# Reading a minibinder's interface with neurofascin

The target is an Ig-like C2-type domain of human neurofascin: PTITKQSAKDHIVDPRDNILIECEAKGNPAPSFHWTRNSRFFNIAKDPRVSMRRRSGTLVIDFRSGGRPEEYEGEYQCFARNKFGTALSNRIRLQVS

The starting design is an 87-residue minibinder: SAEKARQIIAEVKRVSEAAPRDLPYLVELHRRVVEEVLPGAVIRADAEDDDGLYYITLLVTTAAGRRLTVLTFIDDNDVDVFVLVRS

Predicted structure:
């Protein structure tokens, strides 16, 4: 697969907004997406604030039910996988302004 | 070094492809490979089984103090291994 869109290496976000961490990829078959945070597998299924867009690797972190955006600061990397290989995003450093 | 990283990738892939699908066993194989290639390394291992897709993370500090991560994805079809150098 090939990464077609990703957030900047220094991704600075407004603490008043939901956080988006972008990762889009093309491939045939369509790739699945996986994330690391601070060099560890980032299990989004365990965090109700985090979702991944449909057919995409883009993460949306939603603070409508509370929480602090600073909790999600760190270094992120996206892996887009299919049976023919894996494409890696840049290391994306998320910082709250 | 780049040579050591390539050696880890190749050996982890080889032993993981030959091993039974048993996550604790696979983690121990990873640890052994890294210890052999990098004697004296301190290794923290973490693993997850996400509906049959295995994720194995080794956080490695070499004897010289360098930090790297060995990350392995294992599914029905393939074993993918990456070494990420941490600064």
């Amino acid at each position: 697969p090939t990464i077609t869109k990703q957030s900047a290496k220094d991704h600075i976000v407004d603490p008043r907004d939901n956080i988006l961490i972008e990762c889009e990829a093309k491939g045939n078959p369509a790739p699945s997406f996986h994330w690391t945070r601070n060099s560890r597998f980032f299990n989004i299924a365990k965090d109700p604030r985090v979702s991944m867009r449909r057919r995409s690797g883009t993460l949306v972190i939603d603070f409508r039910s509370g929480g602090r955006p600073e909790e999600y600061e760190g270094e992120y990397q996206c892996f887009a996988r299919n049976k023919f290989g894996t494409a890696l995003s840049n290391r994306i450093r998320l910082q709250v302004s | 070094s780049a040579e050591k990283a390539r050696q880890i990738i190749a050996e982890v892939k080889r032993v993981s492809e030959a091993a039974p699908r048993d996550l604790p066993y696979l983690v121990e194989l990873h640890r052994r490979v890294v210890e052999e290639v990098l004697p004296g390394a301190v290794i923290r291992a973490d693993a997850e089984d996400d509906d049959g897709l295995y994720y194995i993370t080794l956080l490695v500090t070499t004897a010289a103090g360098r930090r790297l991560t060995v990350l392995t994805f294992i599914d029905d079809n393939d074993v993918d291994v990456f070494v990420l150098v941490r600064s």

The binder lays four strands across the site. On the target, a loop carrying S39, R40, F41 and N43 sits beside a strand surface displaying H34, F79, R81, T86, L88 and R91. All structures and binding outcomes here come from computation rather than experiment. Each round mutates the running best, which is replaced only when a variant ranks better.

## The central strands and their neighbours

Round 1: what does Y55->A do on the binder's second strand?

Prediction: The modelled interface improves greatly, and A55 is carried forward. Tyrosine hydrogen-bonds to target H34 and leans on F41, while alanine keeps only the F41 contact. However, binder L53 now reaches target H34, binder F73 meets target F41, and binder T69 hydrogen-bonds to the target's S39 backbone. Removing the ring probably lets these neighbours settle closer.

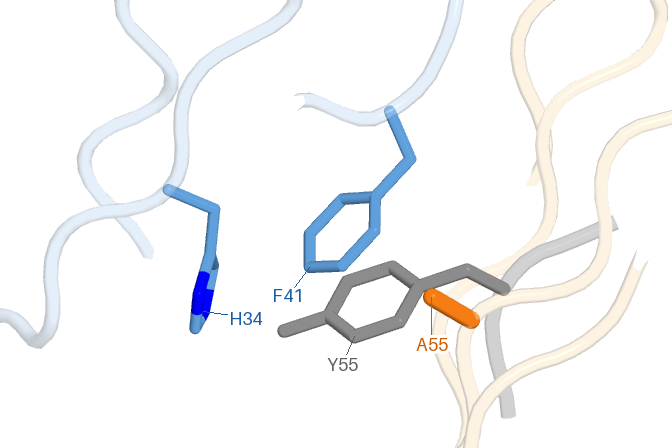
Y55->A beside target H34 and F41, with the old side chain gray, the new one orange and target residues blue. In every panel, a dashed line is a polar contact in that particular model; the text follows the consensus of the predictions, so the two can differ.

Round 2: how do L84->T and R86->Y fare on the fourth strand?

Prediction: The pair ranks worse. Binder position 84 trades a hydrophobic contact with target F79 for a hydrogen bond to R91. The new tyrosine bonds to target S39, but binder T69 loses that residue, and binder V85 loses its backbone bond to target R91. The new bonds apparently don't repay the losses.

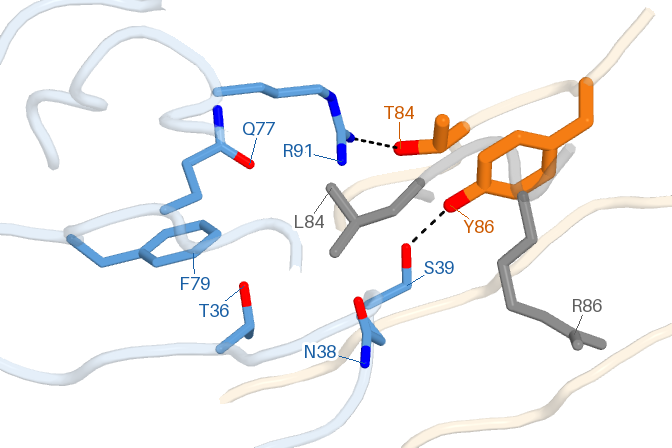
L84->T and R86->Y near target S39, F79 and R91.

Round 3: what follows from F82->I on the same strand?

Prediction: The modelled interaction gets much weaker. Phenylalanine covers target F79, T86 and L88. Isoleucine misses L88, and binder L84 also loses target F79, suggesting that this patch needs reach as well as hydrophobicity.

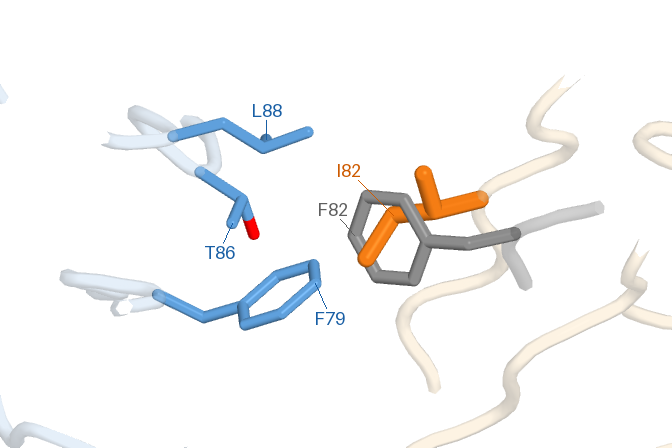
F82->I with target F79, T86 and L88.

## Along the target's loop

Round 4: how does the first strand take E48->Y?

Prediction: The change is computed to be unfavorable. Tyrosine preserves the contacts with target F41 and N43, hydrogen bond included. It cannot form glutamate's salt bridge to target K46, which is the likely cost.

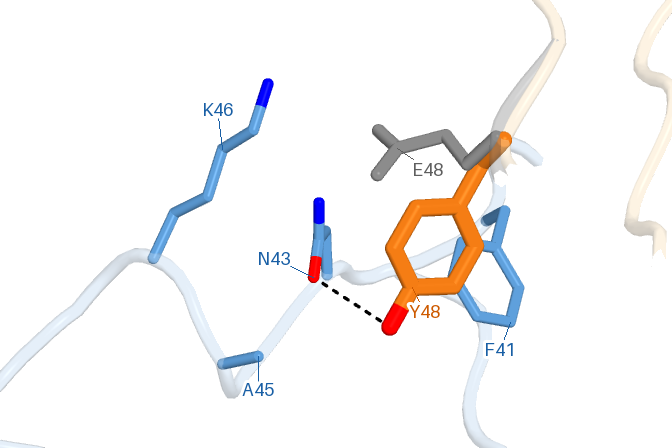
E48->Y among target F41, N43, A45 and K46.

Round 5: what about L59->H on the second strand, with V85->E on the fourth?

Prediction: The modelled interface deteriorates sharply. Leucine only grazes target S39, whereas histidine rests against R40. Binder position 85 keeps its backbone bond to target R91, but binder E48, T69 and R86 each lose some contact with the target's loop. Either mutation could be responsible.

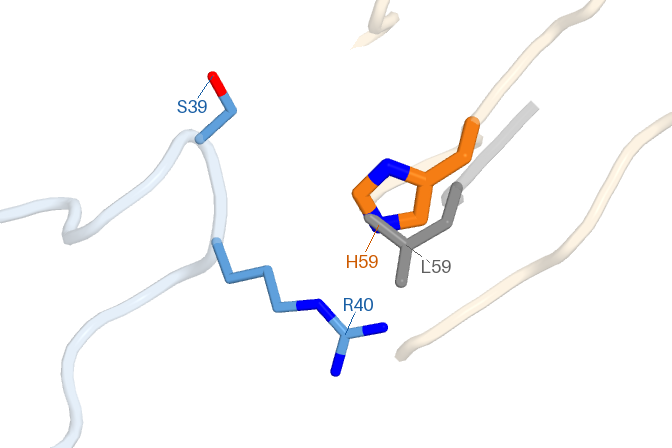
L59->H beside target S39 and R40.

Round 6: what happens with A55->D on the second strand?

Prediction: It ranks far worse. Alanine sits against target F41, and with aspartate the binder cannot be placed reliably. A charge next to that ring is probably costly to shield from water. Together with round 1, this points to a small, nonpolar residue here.

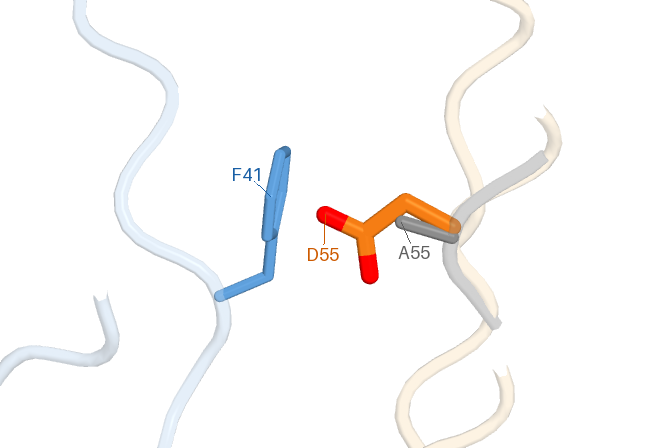
A55->D near target F41, with the variant laid onto the earlier design's pose.

Round 7: how do F73->Y on the third strand and D80->T on the fourth compare?

Prediction: Together they are computed to be strongly unfavorable. In the running best, binder F73 nestles among target H34, F41, F79 and R81, while binder D80 pairs with R81's positive charge. The variant has no dependable docked arrangement, so its contacts cannot separate the two effects.

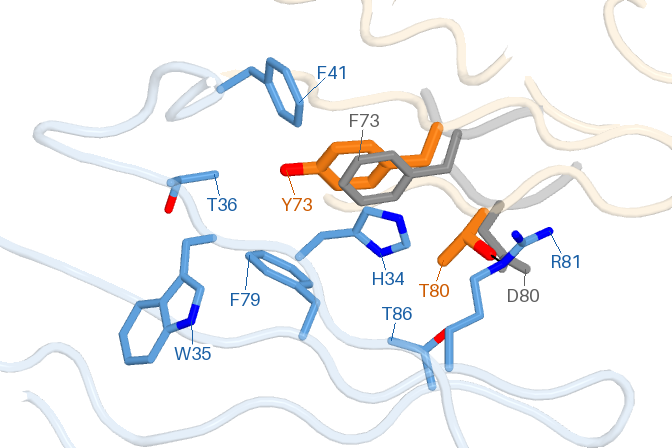
F73->Y and D80->T near target H34, F41, F79 and R81.

Round 8: what is the effect of L59->K on the second strand?

Prediction: The modelled interaction gets weaker. Lysine engages the target more than leucine does, touching S39 and R40 and hydrogen-bonding to the N38 backbone. Yet it brings a positive charge close to R40, and binder T69 and R86 lose interactions with target S39. Repulsion and those losses may outweigh the gain.

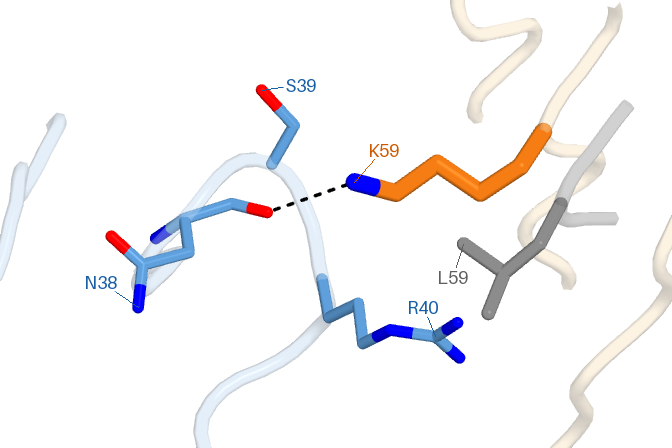
L59->K alongside target N38, S39 and R40.

## Around target F79 and R81

Round 9: what does L71->V do on the third strand?

Prediction: The variant ranks far worse. Leucine contacts target F79, and with valine the binder's placement becomes uncertain. The shorter side chain may leave a gap against that ring.

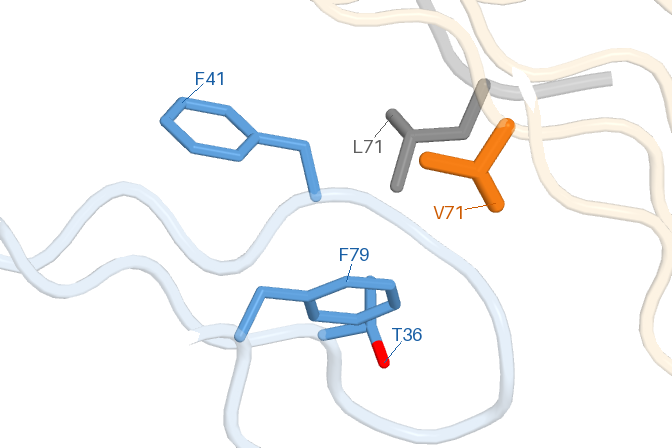
L71->V with target T36, F41 and F79.

Round 10: how does D78->G play out in a binder loop?

Prediction: The modelled interface improves, so G78 joins the running best. Neither residue does more than brush target R81, but binder N77 now meets target N82, and binder L53 gains target F41. Glycine's backbone freedom may help the loop adjust.

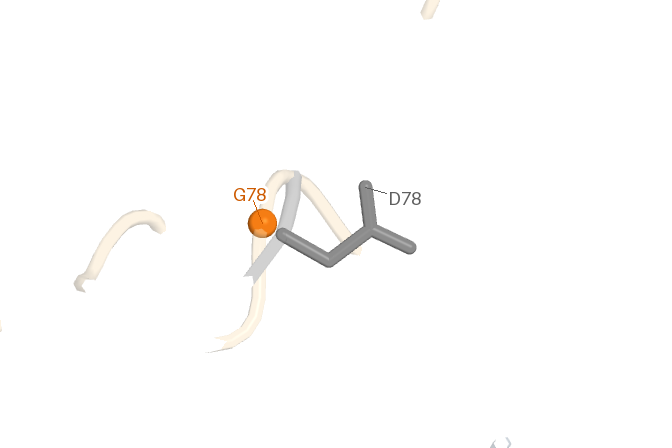
D78->G, with no target residue close enough to be drawn.

Round 11: what comes of combining D80->P and F82->I on the fourth strand?

Prediction: The combination is computed to be highly unfavorable. The original residues supply a salt bridge to target R81 and cover F79, T86 and L88, while the variant finds no convincing position. Isoleucine was already costly alone. Proline removes the charge and may distort the strand, though its share is unknown.

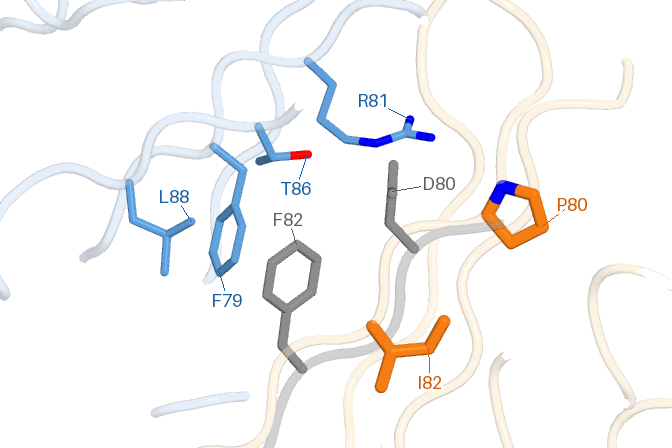
D80->P and F82->I near target F79, R81, T86 and L88, with the variant laid onto the earlier design's pose.

Round 12: and F82->N with V85->T, along that same strand?

Prediction: The modelled interface deteriorates greatly. Asparagine retains target F79 but gives up T86 and L88, and binder L84 parts from target S39. Threonine keeps the backbone bond to target R91. Losing the ring is the likelier cause, although this round doesn't isolate it.

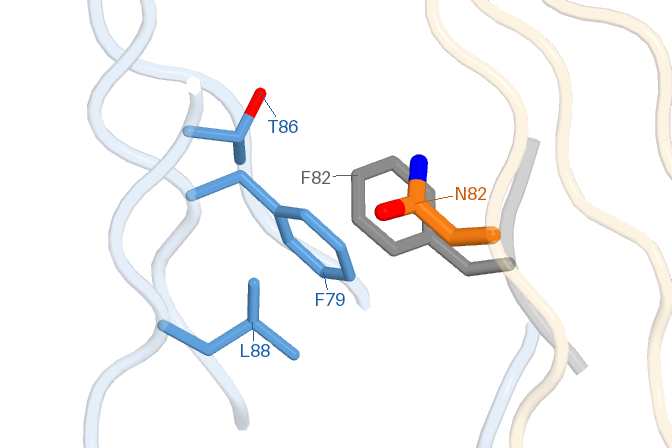
F82->N facing target F79, T86 and L88.

Round 13: what does the third strand's F73->Y do alone?

Prediction: It ranks far worse. Both rings touch target H34, F41, F79 and R81, so the contacts don't explain the result. The added hydroxyl may be hard to accommodate among those residues.

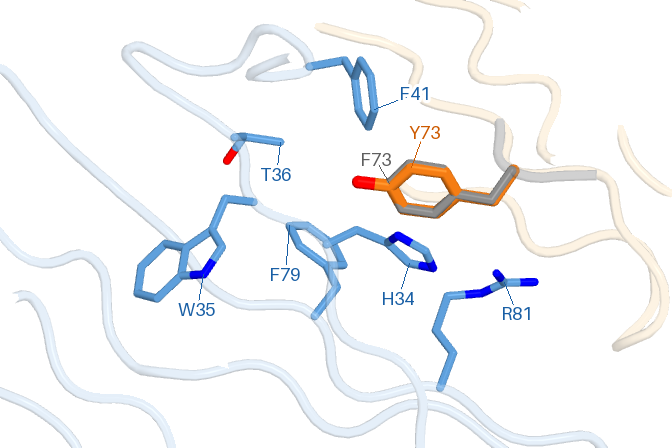
F73->Y among target H34, F41, F79 and R81.

Round 14: how does the fourth strand respond to D80->W and F82->M?

Prediction: The modelled interaction gets far weaker. Tryptophan takes over target F79, T86 and L88, while methionine makes no lasting contact. Binder G78 gains a backbone bond to target R81, but the salt bridge from position 80 disappears, as do the hydrogen bonds from binder T69 and V85. Covering the patch from another position apparently cannot compensate.

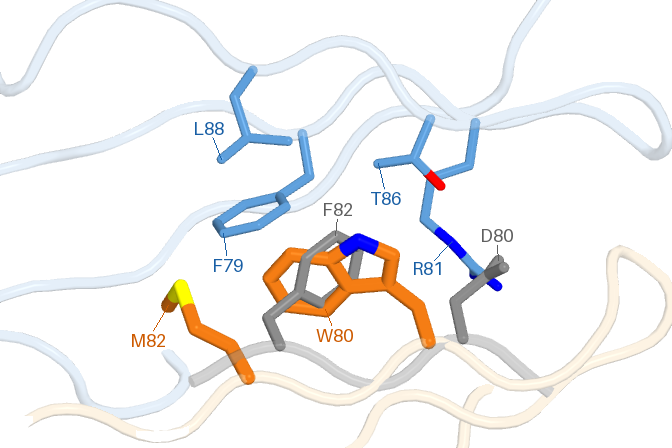
D80->W and F82->M with target F79, R81, T86 and L88.

## The edges of the site

Round 15: what about T69->S on the third strand, with V85->P on the fourth?

Prediction: The pair is computed to be favorable, and both are kept. Serine preserves threonine's interactions with target S39. Proline retains the backbone bond to target R91, rests against that residue and adds a backbone bond to S39. Binder T57 also bonds to the target's F41 backbone, although binder R44 approaches the like-charged target R40. A closer fit may explain the gain, but neither mutation can be credited alone.

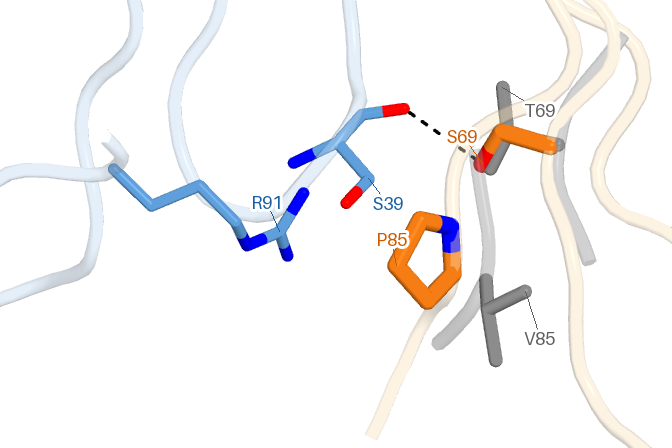
T69->S and V85->P beside target S39 and R91.

Round 16: how do D46->E and D50->V fare on the first strand?

Prediction: The variant ranks better and becomes the running best. Glutamate maintains aspartate's salt bridge to target R40, and binder position 50 still only skims target F41, N43 and A45. These unchanged contacts leave the gain unexplained.

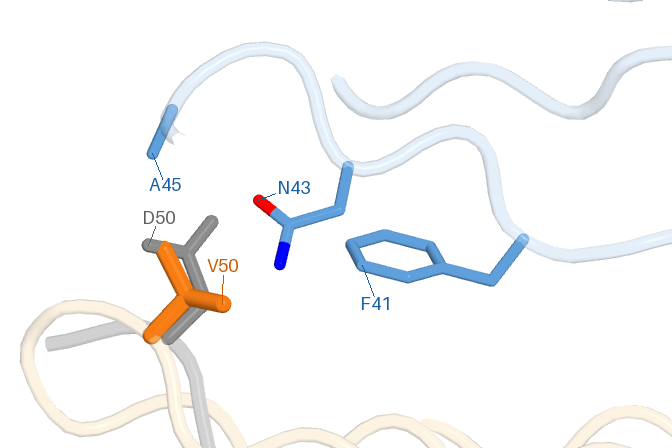
D50->V near target F41, N43 and A45.

## The whole interface

The overall best carries Y55->A, D78->G, T69->S, V85->P, D46->E and D50->V. Its interface is confidently predicted and ranks far better than the start.

Its sequence is: SAEKARQIIAEVKRVSEAAPRDLPYLVELHRRVVEEVLPGAVIRAEAEDVDGLYAITLLVTTAAGRRLSVLTFIDDNGVDVFVLPRS

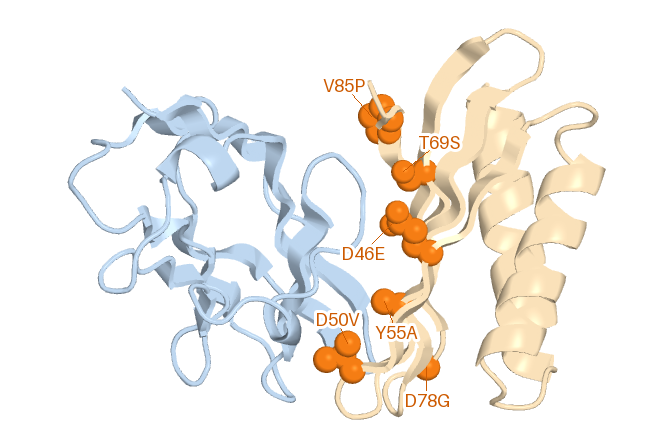
The final complex, with the target pale blue, the binder pale orange and side chains that differ from the start as orange spheres.

For this target, the predictions favor a closely fitted hydrophobic centre: binder L71 against target F79, binder F73 between target F41 and F79, and binder F82 reaching target L88. Even conservative replacements at these positions rank far worse. Binder position 55 does best small and nonpolar.

Around that centre, the favored design pairs acids with the target's positive charges: binder E46 with target R40, binder E48 with target K46, and binder D75 and D80 with target R81. The predictions also favor glycine at binder position 78 and, as pairs, S69 with P85 and E46 with V50.

They argue against a large ring or an acid at binder position 55, a hydroxyl on the ring at 73, and lysine at 59 beside target R40. New contacts that displace the existing hydrogen bond to the target's S39 backbone are consistently a poor trade in these models.